# A nanobody against the toxin RelE

The binder covered a largely acidic surface, made of β-strands, adjoining loops and a little helix, on the addiction module toxin RelE from the Parcubacteria group. All structures and binding outcomes here were computed, and none came from an assay.

Target sequence: MNWKIDFSASSLKFLKQNNLEEHFIIDKIKLALRKFKGENININLKKLSGEWEGFYRIRSGRMRIIIEFQFRKNRAHIEEIDWRGNVYK

Starting nanobody: QVQLQESGGGLVQAGGSLRLTCALSERISSIQRLGWFRQPPGKEREFVASLTVTYGTTHYTDSVKGRFTISRDNAENTLYLQMNSLKTEDTAVYYCAARSRYSTGSSSAFSYWGQGTQVTVSS

Modelled complex:
Amino acid sequence: MNWKIDFSASSLKFLKQNNLEEHFIIDKIKLALRKFKGENININLKKLSGEWEGFYRIRSGRMRIIIEFQFRKNRAHIEEIDWRGNVYK
Amino acid sequence: QVQLQESGGGLVQAGGSLRLTCALSERISSIQRLGWFRQPPGKEREFVASLTVTYGTTHYTDSVKGRFTISRDNAENTLYLQMNSLKTEDTAVYYCAARSRYSTGSSSAFSYWGQGTQVTVSS
């Protein structure tokens, strides 16, 4: 029924450093889950490949969120959050 | 710094099996994700399999699903790739890779790589 959402250590560090609350990310995950159910949701969601095979990306403004959706377990794991235009890109 | 060392490669006939081993210099508890990649002759390196350490969740490229199994042994700090029903197209240099739990702000999924081990599948 409900999805469990948890955050990697690096994503929690990002939230703390940027004074962002977890509910902001959780709300984006909920929108993605509704889109997976077939609702017409306007969210920038992309299935990744290559080194990120099995993961999805959500873009929201300058923010990029990398998620592993574990559909059999109803769990979403937030692997990484960063700003678009990061020097590593 | 995570150092990775592959072993277990070799020559095997099509239909056979082989198990690759990747020894890690760090405890697996400090690792977020582990992966196997391969580089076929004359081609770019491609994804084979990955494992998210905390949850044990795995992902496979379509061409190996049902034949390859990624696993680990936390006590031995070791990653495995069990390869069954091998085909000539599985011939490649196989690399293990790791992402540390302490990585930050990276577009790359894996930061540490081994030197590779050759797998050759003959008909």
């Amino acid at each position: 029924m409900n999805w469990k959402i948890d955050f990697s250590a690096s994503s929690l560090k990002f939230l703390k450093q940027n004074n962002l609350e977890e509910h902001f990310i959780i709300d984006k995950i909920k929108l993605a889950l509704r889109k997976f159910k077939g609702e017409n949701i306007n969210i920038n969601l992309k299935k990744l490949s290559g080194e990120w095979e099995g993961f999805y990306r959500i873009r929201s403004g300058r923010m990029r969120i990398i998620i592993e959706f574990q559909f059999r377990k109803n769990r979403a794991h937030i692997e990484e959050i960063d700003w678009r235009g990061n020097v590593y890109k | 710094q995570v150092q990775l060392q592959e072993s277990g490669g070799g020559l095997v006939q099509a239909g056979g099996s082989l198990r690759l081993t990747c020894a890690l210099s760090e405890r697996i508890s400090s690792i977020q994700r582990l992966g196997w990649f391969r580089q076929p002759p004359g081609k770019e390196r491609e994804f084979v399999a990955s494992l998210t350490v905390t949850y044990g969740t795995t992902h496979y490229t379509d061409s190996v699903k049902g034949r390859f199994t990624i696993s680990r042994d936390n006590a031995e700090n070791t990653l495995y790739l069990q390869m069954n029903s091998l085909k000539t197209e599985d011939t490649a240099v196989y690399y293990c890779a790791a992402r540390s739990r302490y990585s930050t702000g990276s577009s790359s999924a894996f930061s540490y790589w081994g030197q590779g081990t050759q797998v050759t599948v003959s008909s």

Residues are numbered sequentially along each chain, without an antibody numbering scheme. Each variant was compared with the incumbent, the best design up to that point.

## 1. Q32K

The binder's Q32, in CDR1, hydrogen-bonded to the target's H77 and E79 and lay against E79. For predicted binding, Q32K was beneficial, and the variant became the incumbent. Lysine formed salt bridges with the target's E79 and E80 and a hydrogen bond to S10. A positive charge probably suited this acidic strand better than a neutral amide.

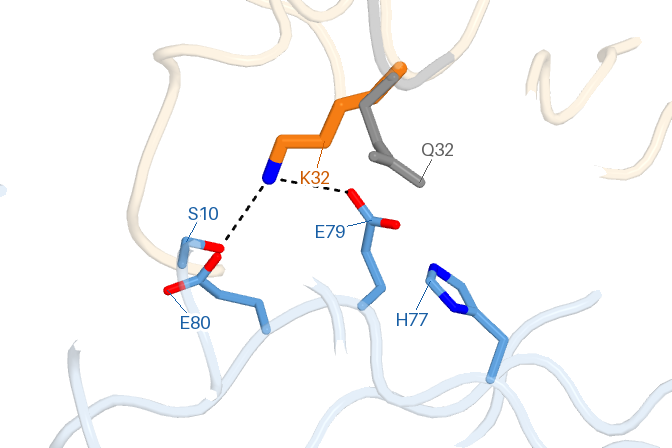
Q32K beside the target's S10, H77, E79 and E80, with the old side chain gray, the new one orange and target residues blue. In every panel, a dashed line is a polar contact in that particular model; only those that persist from model to model count as bonds in the text.

## 2. A109G

In CDR3, A109 rested against the target's E51 and W52 and made a backbone hydrogen bond to E51. The change was a predicted improvement and was carried forward. Glycine kept the hydrogen bond but gave up the packing, while the binder's T57 gained a hydrogen bond to the target's Q70. Greater backbone freedom may have helped the loop settle.

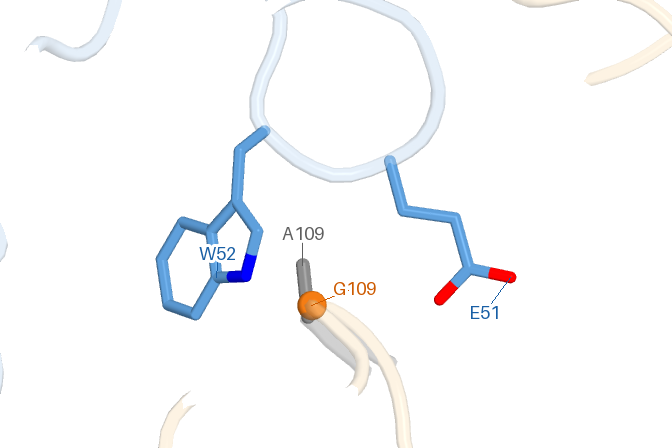
A109G with the target's E51 and W52.

## 3. S103P

S103, in CDR3, only grazed the target's S10 and E80. With proline there, the binder ended up binding far worse in the model. The binder's nearby S106 lost its contacts with the target's I66 and D82, suggesting that the rigid ring had reshaped the loop.

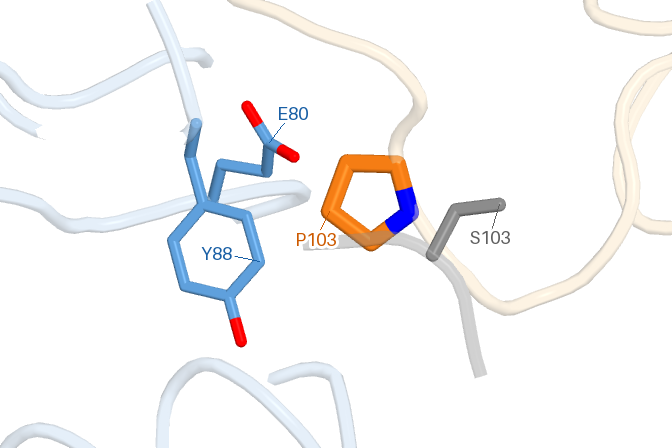
S103P with the target's E80 and Y88.

## 4. S108F

S108, also in CDR3, had little contact with the target's E51 and W52. The computed verdict on S108F was strongly destabilizing for binding. No reliable pose emerged, so crowding by the aromatic ring was only a possible explanation.

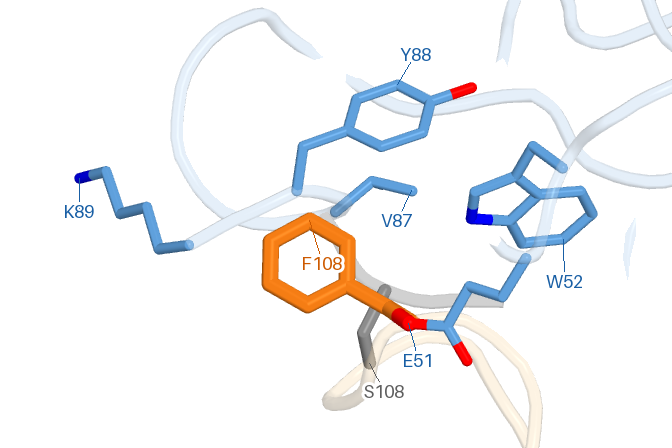
S108F with the target's E51, W52, V87, Y88 and K89.

## 5. T104K

T104 of CDR3 brushed the target's S10 and E80. As far as predicted binding went, T104K was neutral, and the incumbent stayed. The lysine lay near the target's K13, a like charge, and formed no salt bridge. Added positive charge apparently needed a well-placed acidic partner to help.

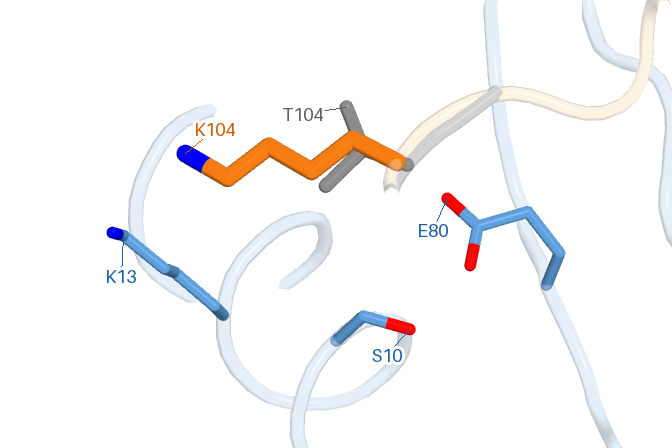
T104K with the target's S10, K13 and E80.

## 6. S50T

In CDR2, S50 scarcely reached the target's E53. The change was a large predicted setback. Threonine made no more contact than serine had, and the binder's T52 stopped packing against the target's E68. The extra methyl group may have nudged CDR2, though the contacts hardly explained so large an effect.

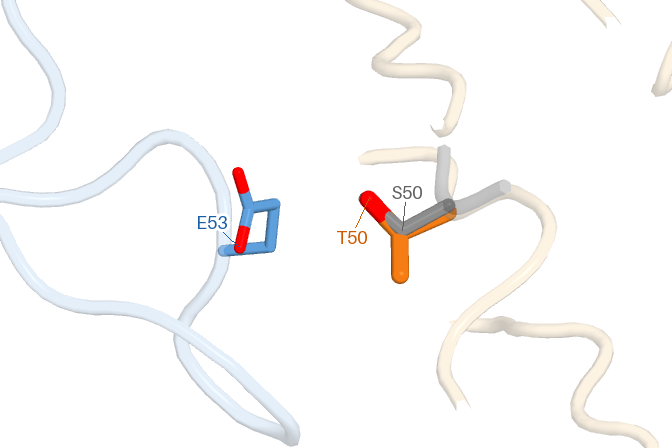
S50T with the target's E53.

## 7. H59D

H59, in CDR2, lay against the target's G54 and hydrogen-bonded to E68. With aspartate, the binder was expected to bind far worse. The variant had no dependable pose. A carboxylate near the target's E53 and E68 would plausibly be repelled, and could not act as a hydrogen-bond donor.

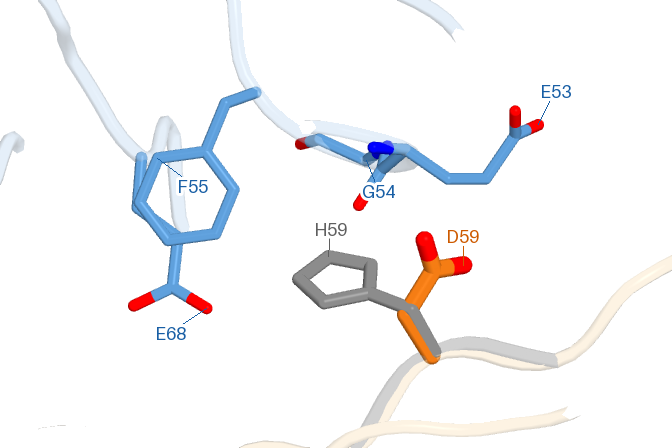
H59D laid onto the earlier design's pose, with the target's E53, G54, F55 and E68.

## 8. Y55T

The binder's Y55, in CDR2, hydrogen-bonded to the target's D6 and H77 and packed against Q70, R75 and H77. The modelled verdict was neutral for binding, and tyrosine was retained. Threonine still touched the target's H77 and found a hydrogen bond to E68, which perhaps offset the loss of the ring's broader contacts.

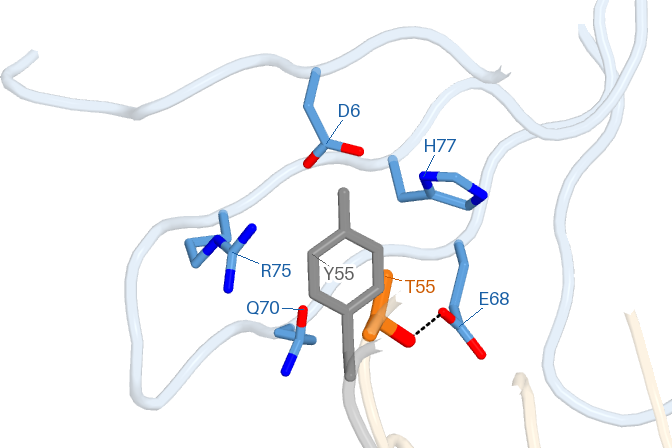
Y55T with the target's D6, E68, Q70, R75 and H77.

## 9. K32R

The lysine introduced in CDR1 paired with the target's E79 and E80 and hydrogen-bonded to S10. For computed binding, K32R was beneficial, and this variant became the incumbent. Arginine preserved those interactions and added hydrogen bonds to the target's S8 and the backbone of E79. Its guanidinium group probably helped by offering the same charge with more donors.

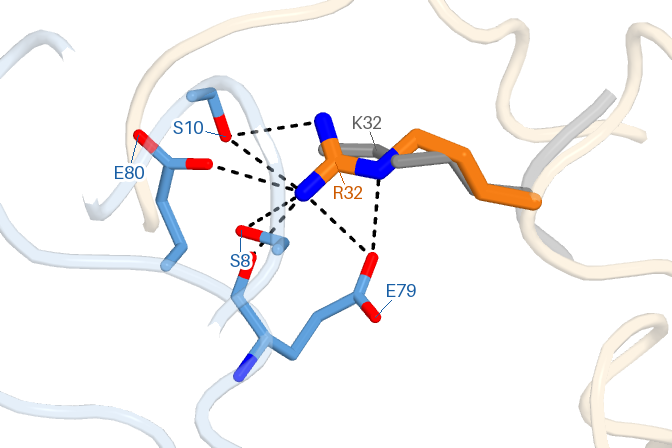
K32R with the target's S8, S10, E79 and E80.

## 10. F110H

F110, in CDR3, packed against the target's E51 and hydrogen-bonded to it through the backbone. The prediction for F110H was a major setback. No trustworthy pose was found. The smaller, more polar ring may have supported the loop less well against that glutamate.

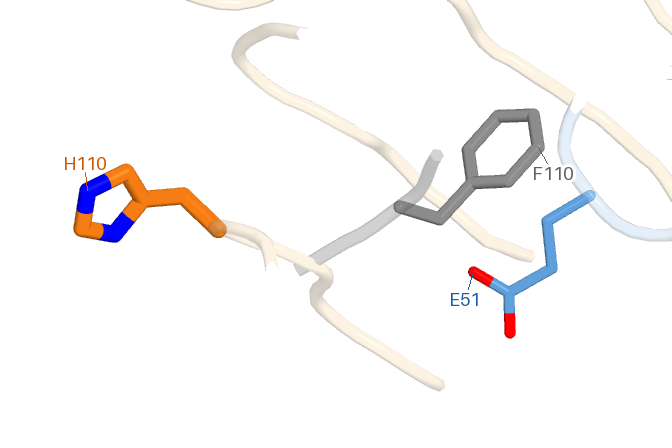
F110H laid onto the earlier design's pose, with the target's E51.

## 11. G105Y

G105 of CDR3 made a backbone hydrogen bond to the target's E80. As for G105Y, the binder ended up with much poorer predicted binding. Tyrosine reached the target's Y88, but the E80 bond vanished, and the binder's S106 lost its packing on I66 and its backbone bond to D82. The side chain seemed to displace the loop.

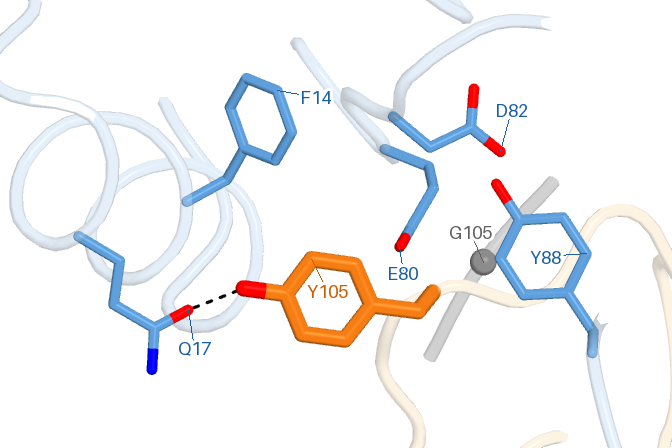
G105Y with the target's F14, Q17, E80, D82 and Y88.

## 12. R33Y

R33, in CDR1, hydrogen-bonded to the backbone of the target's E51 and lay against W52, F55 and E79. Tyrosine was predicted to be severely destabilizing for binding. The pose became uncertain. A stiff, neutral ring presumably could not replace a flexible cation among these aromatic and acidic neighbours.

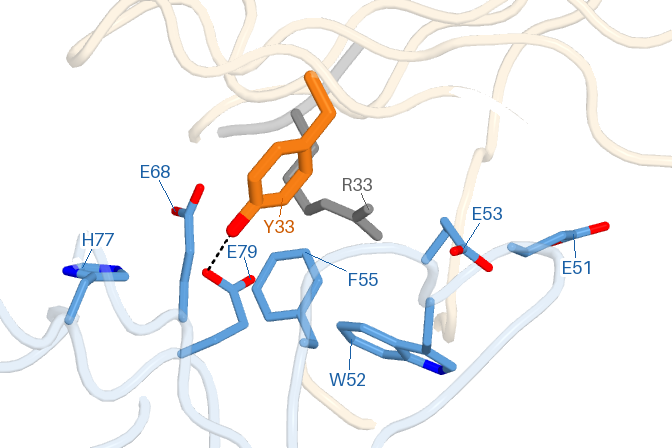
R33Y with the target's E51, W52, E53, F55, E68, H77 and E79.

## 13. S50N

The incumbent still had serine at CDR2 position 50, just within reach of the target's E53. For modelled binding, S50N was highly detrimental. Asparagine gained a hydrogen bond to the backbone of E53, yet the binder's T52 again lost its packing on the target's E68. Together with S50T, this suggested little room for anything larger than serine.

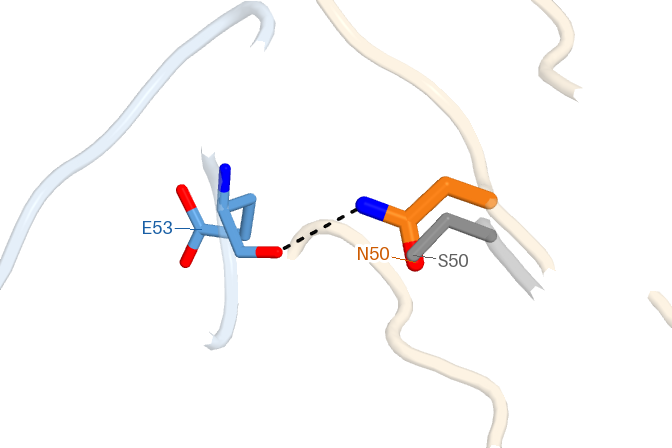
S50N with the target's E53.

## 14. R99P

R99, in CDR3, formed salt bridges with the target's E79 and E80 and leaned on W52. The change was a large computed setback. The variant could not be placed with confidence. Proline removed the charge and constrained the backbone, and either could have been responsible.

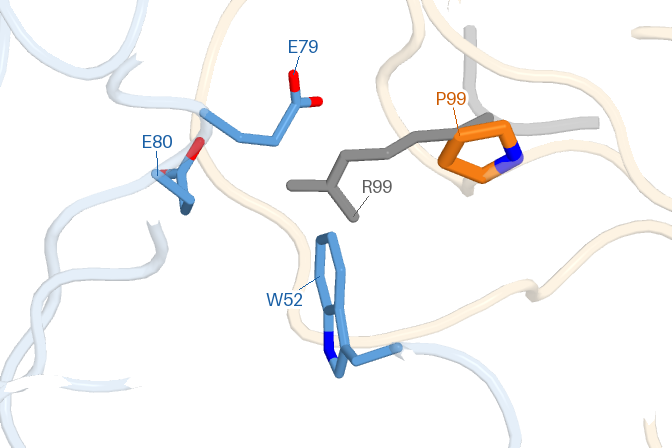
R99P laid onto the earlier design's pose, with the target's W52, E79 and E80.

## 15. G105P

The binder's G105 in CDR3 still held the target's E80 through its backbone. With proline, the binder was predicted to bind much worse. The ring packed against the target's E80 and D82, but the hydrogen bond was gone, and the binder's S106 lost its bonds to W52 and R64. As with tyrosine, new packing apparently could not repay a disturbed loop.

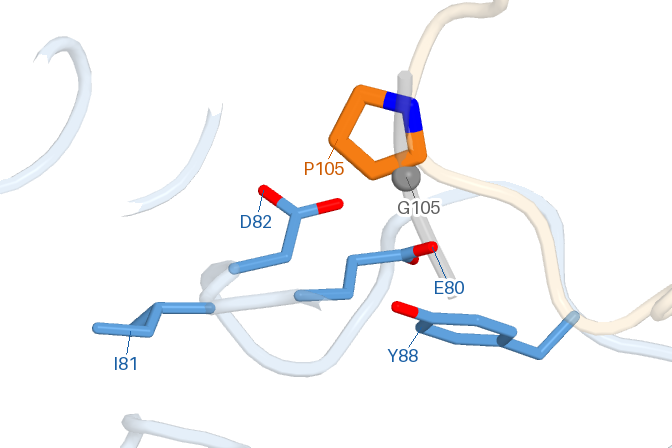
G105P with the target's E80, I81, D82 and Y88.

## 16. G109P

The glycine introduced at CDR3 position 109 made a backbone hydrogen bond to the target's E51. The computed verdict on G109P was strongly destabilizing for binding. Proline, which has no backbone NH, touched the target's E51 and W52 much as alanine had, but the backbone bonds to E51 from this position and the binder's F110 disappeared. Backbone geometry probably mattered more here than packing.

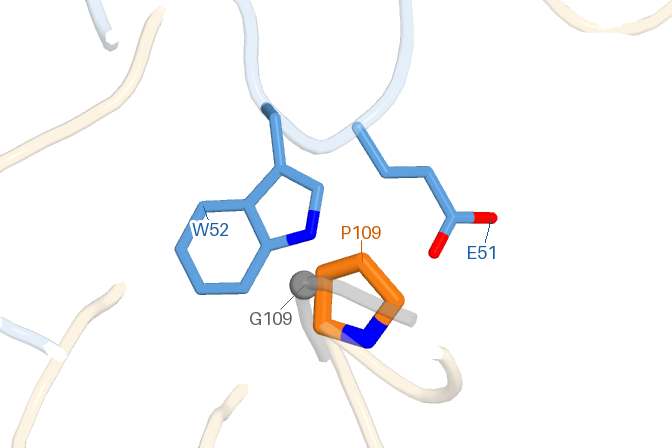
G109P with the target's E51 and W52.

## What the target wants

The best design was variant 9, which carried Q32R and A109G. Its predicted binding was far better than that of the starting nanobody, and its interface was modelled with confidence.

Final nanobody: QVQLQESGGGLVQAGGSLRLTCALSERISSIRRLGWFRQPPGKEREFVASLTVTYGTTHYTDSVKGRFTISRDNAENTLYLQMNSLKTEDTAVYYCAARSRYSTGSSSGFSYWGQGTQVTVSS

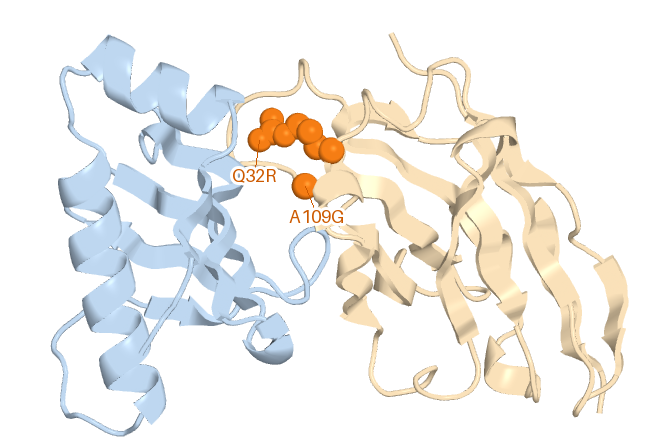
The final complex, with the target pale blue, the binder pale orange and side chains that differ from the start as orange spheres.

The predictions favored positive side chains facing the target's E79 and E80: arginine at binder position 32, where it also reached S8 and S10, and at 99. They favored keeping the binder's R33 against the target's W52 and F55, F110 against E51, and H59 as a partner for E68. Binder position 55 accepted either tyrosine or threonine.

They also favored small CDR3 residues that let the backbone approach the target, with glycine at 105 for E80 and at 109 for E51. The binder's S106, never itself changed, linked the target's W52, R64, I66 and D82, and lost contacts in several poorer variants.

The changes to avoid, on these predictions, were proline at binder positions 99, 103, 105 or 109, aromatic rings at 33, 105 or 108, histidine at 110, an acid at 59, and enlargement of S50. Extra positive charge at 104, near the target's K13, offered no predicted gain.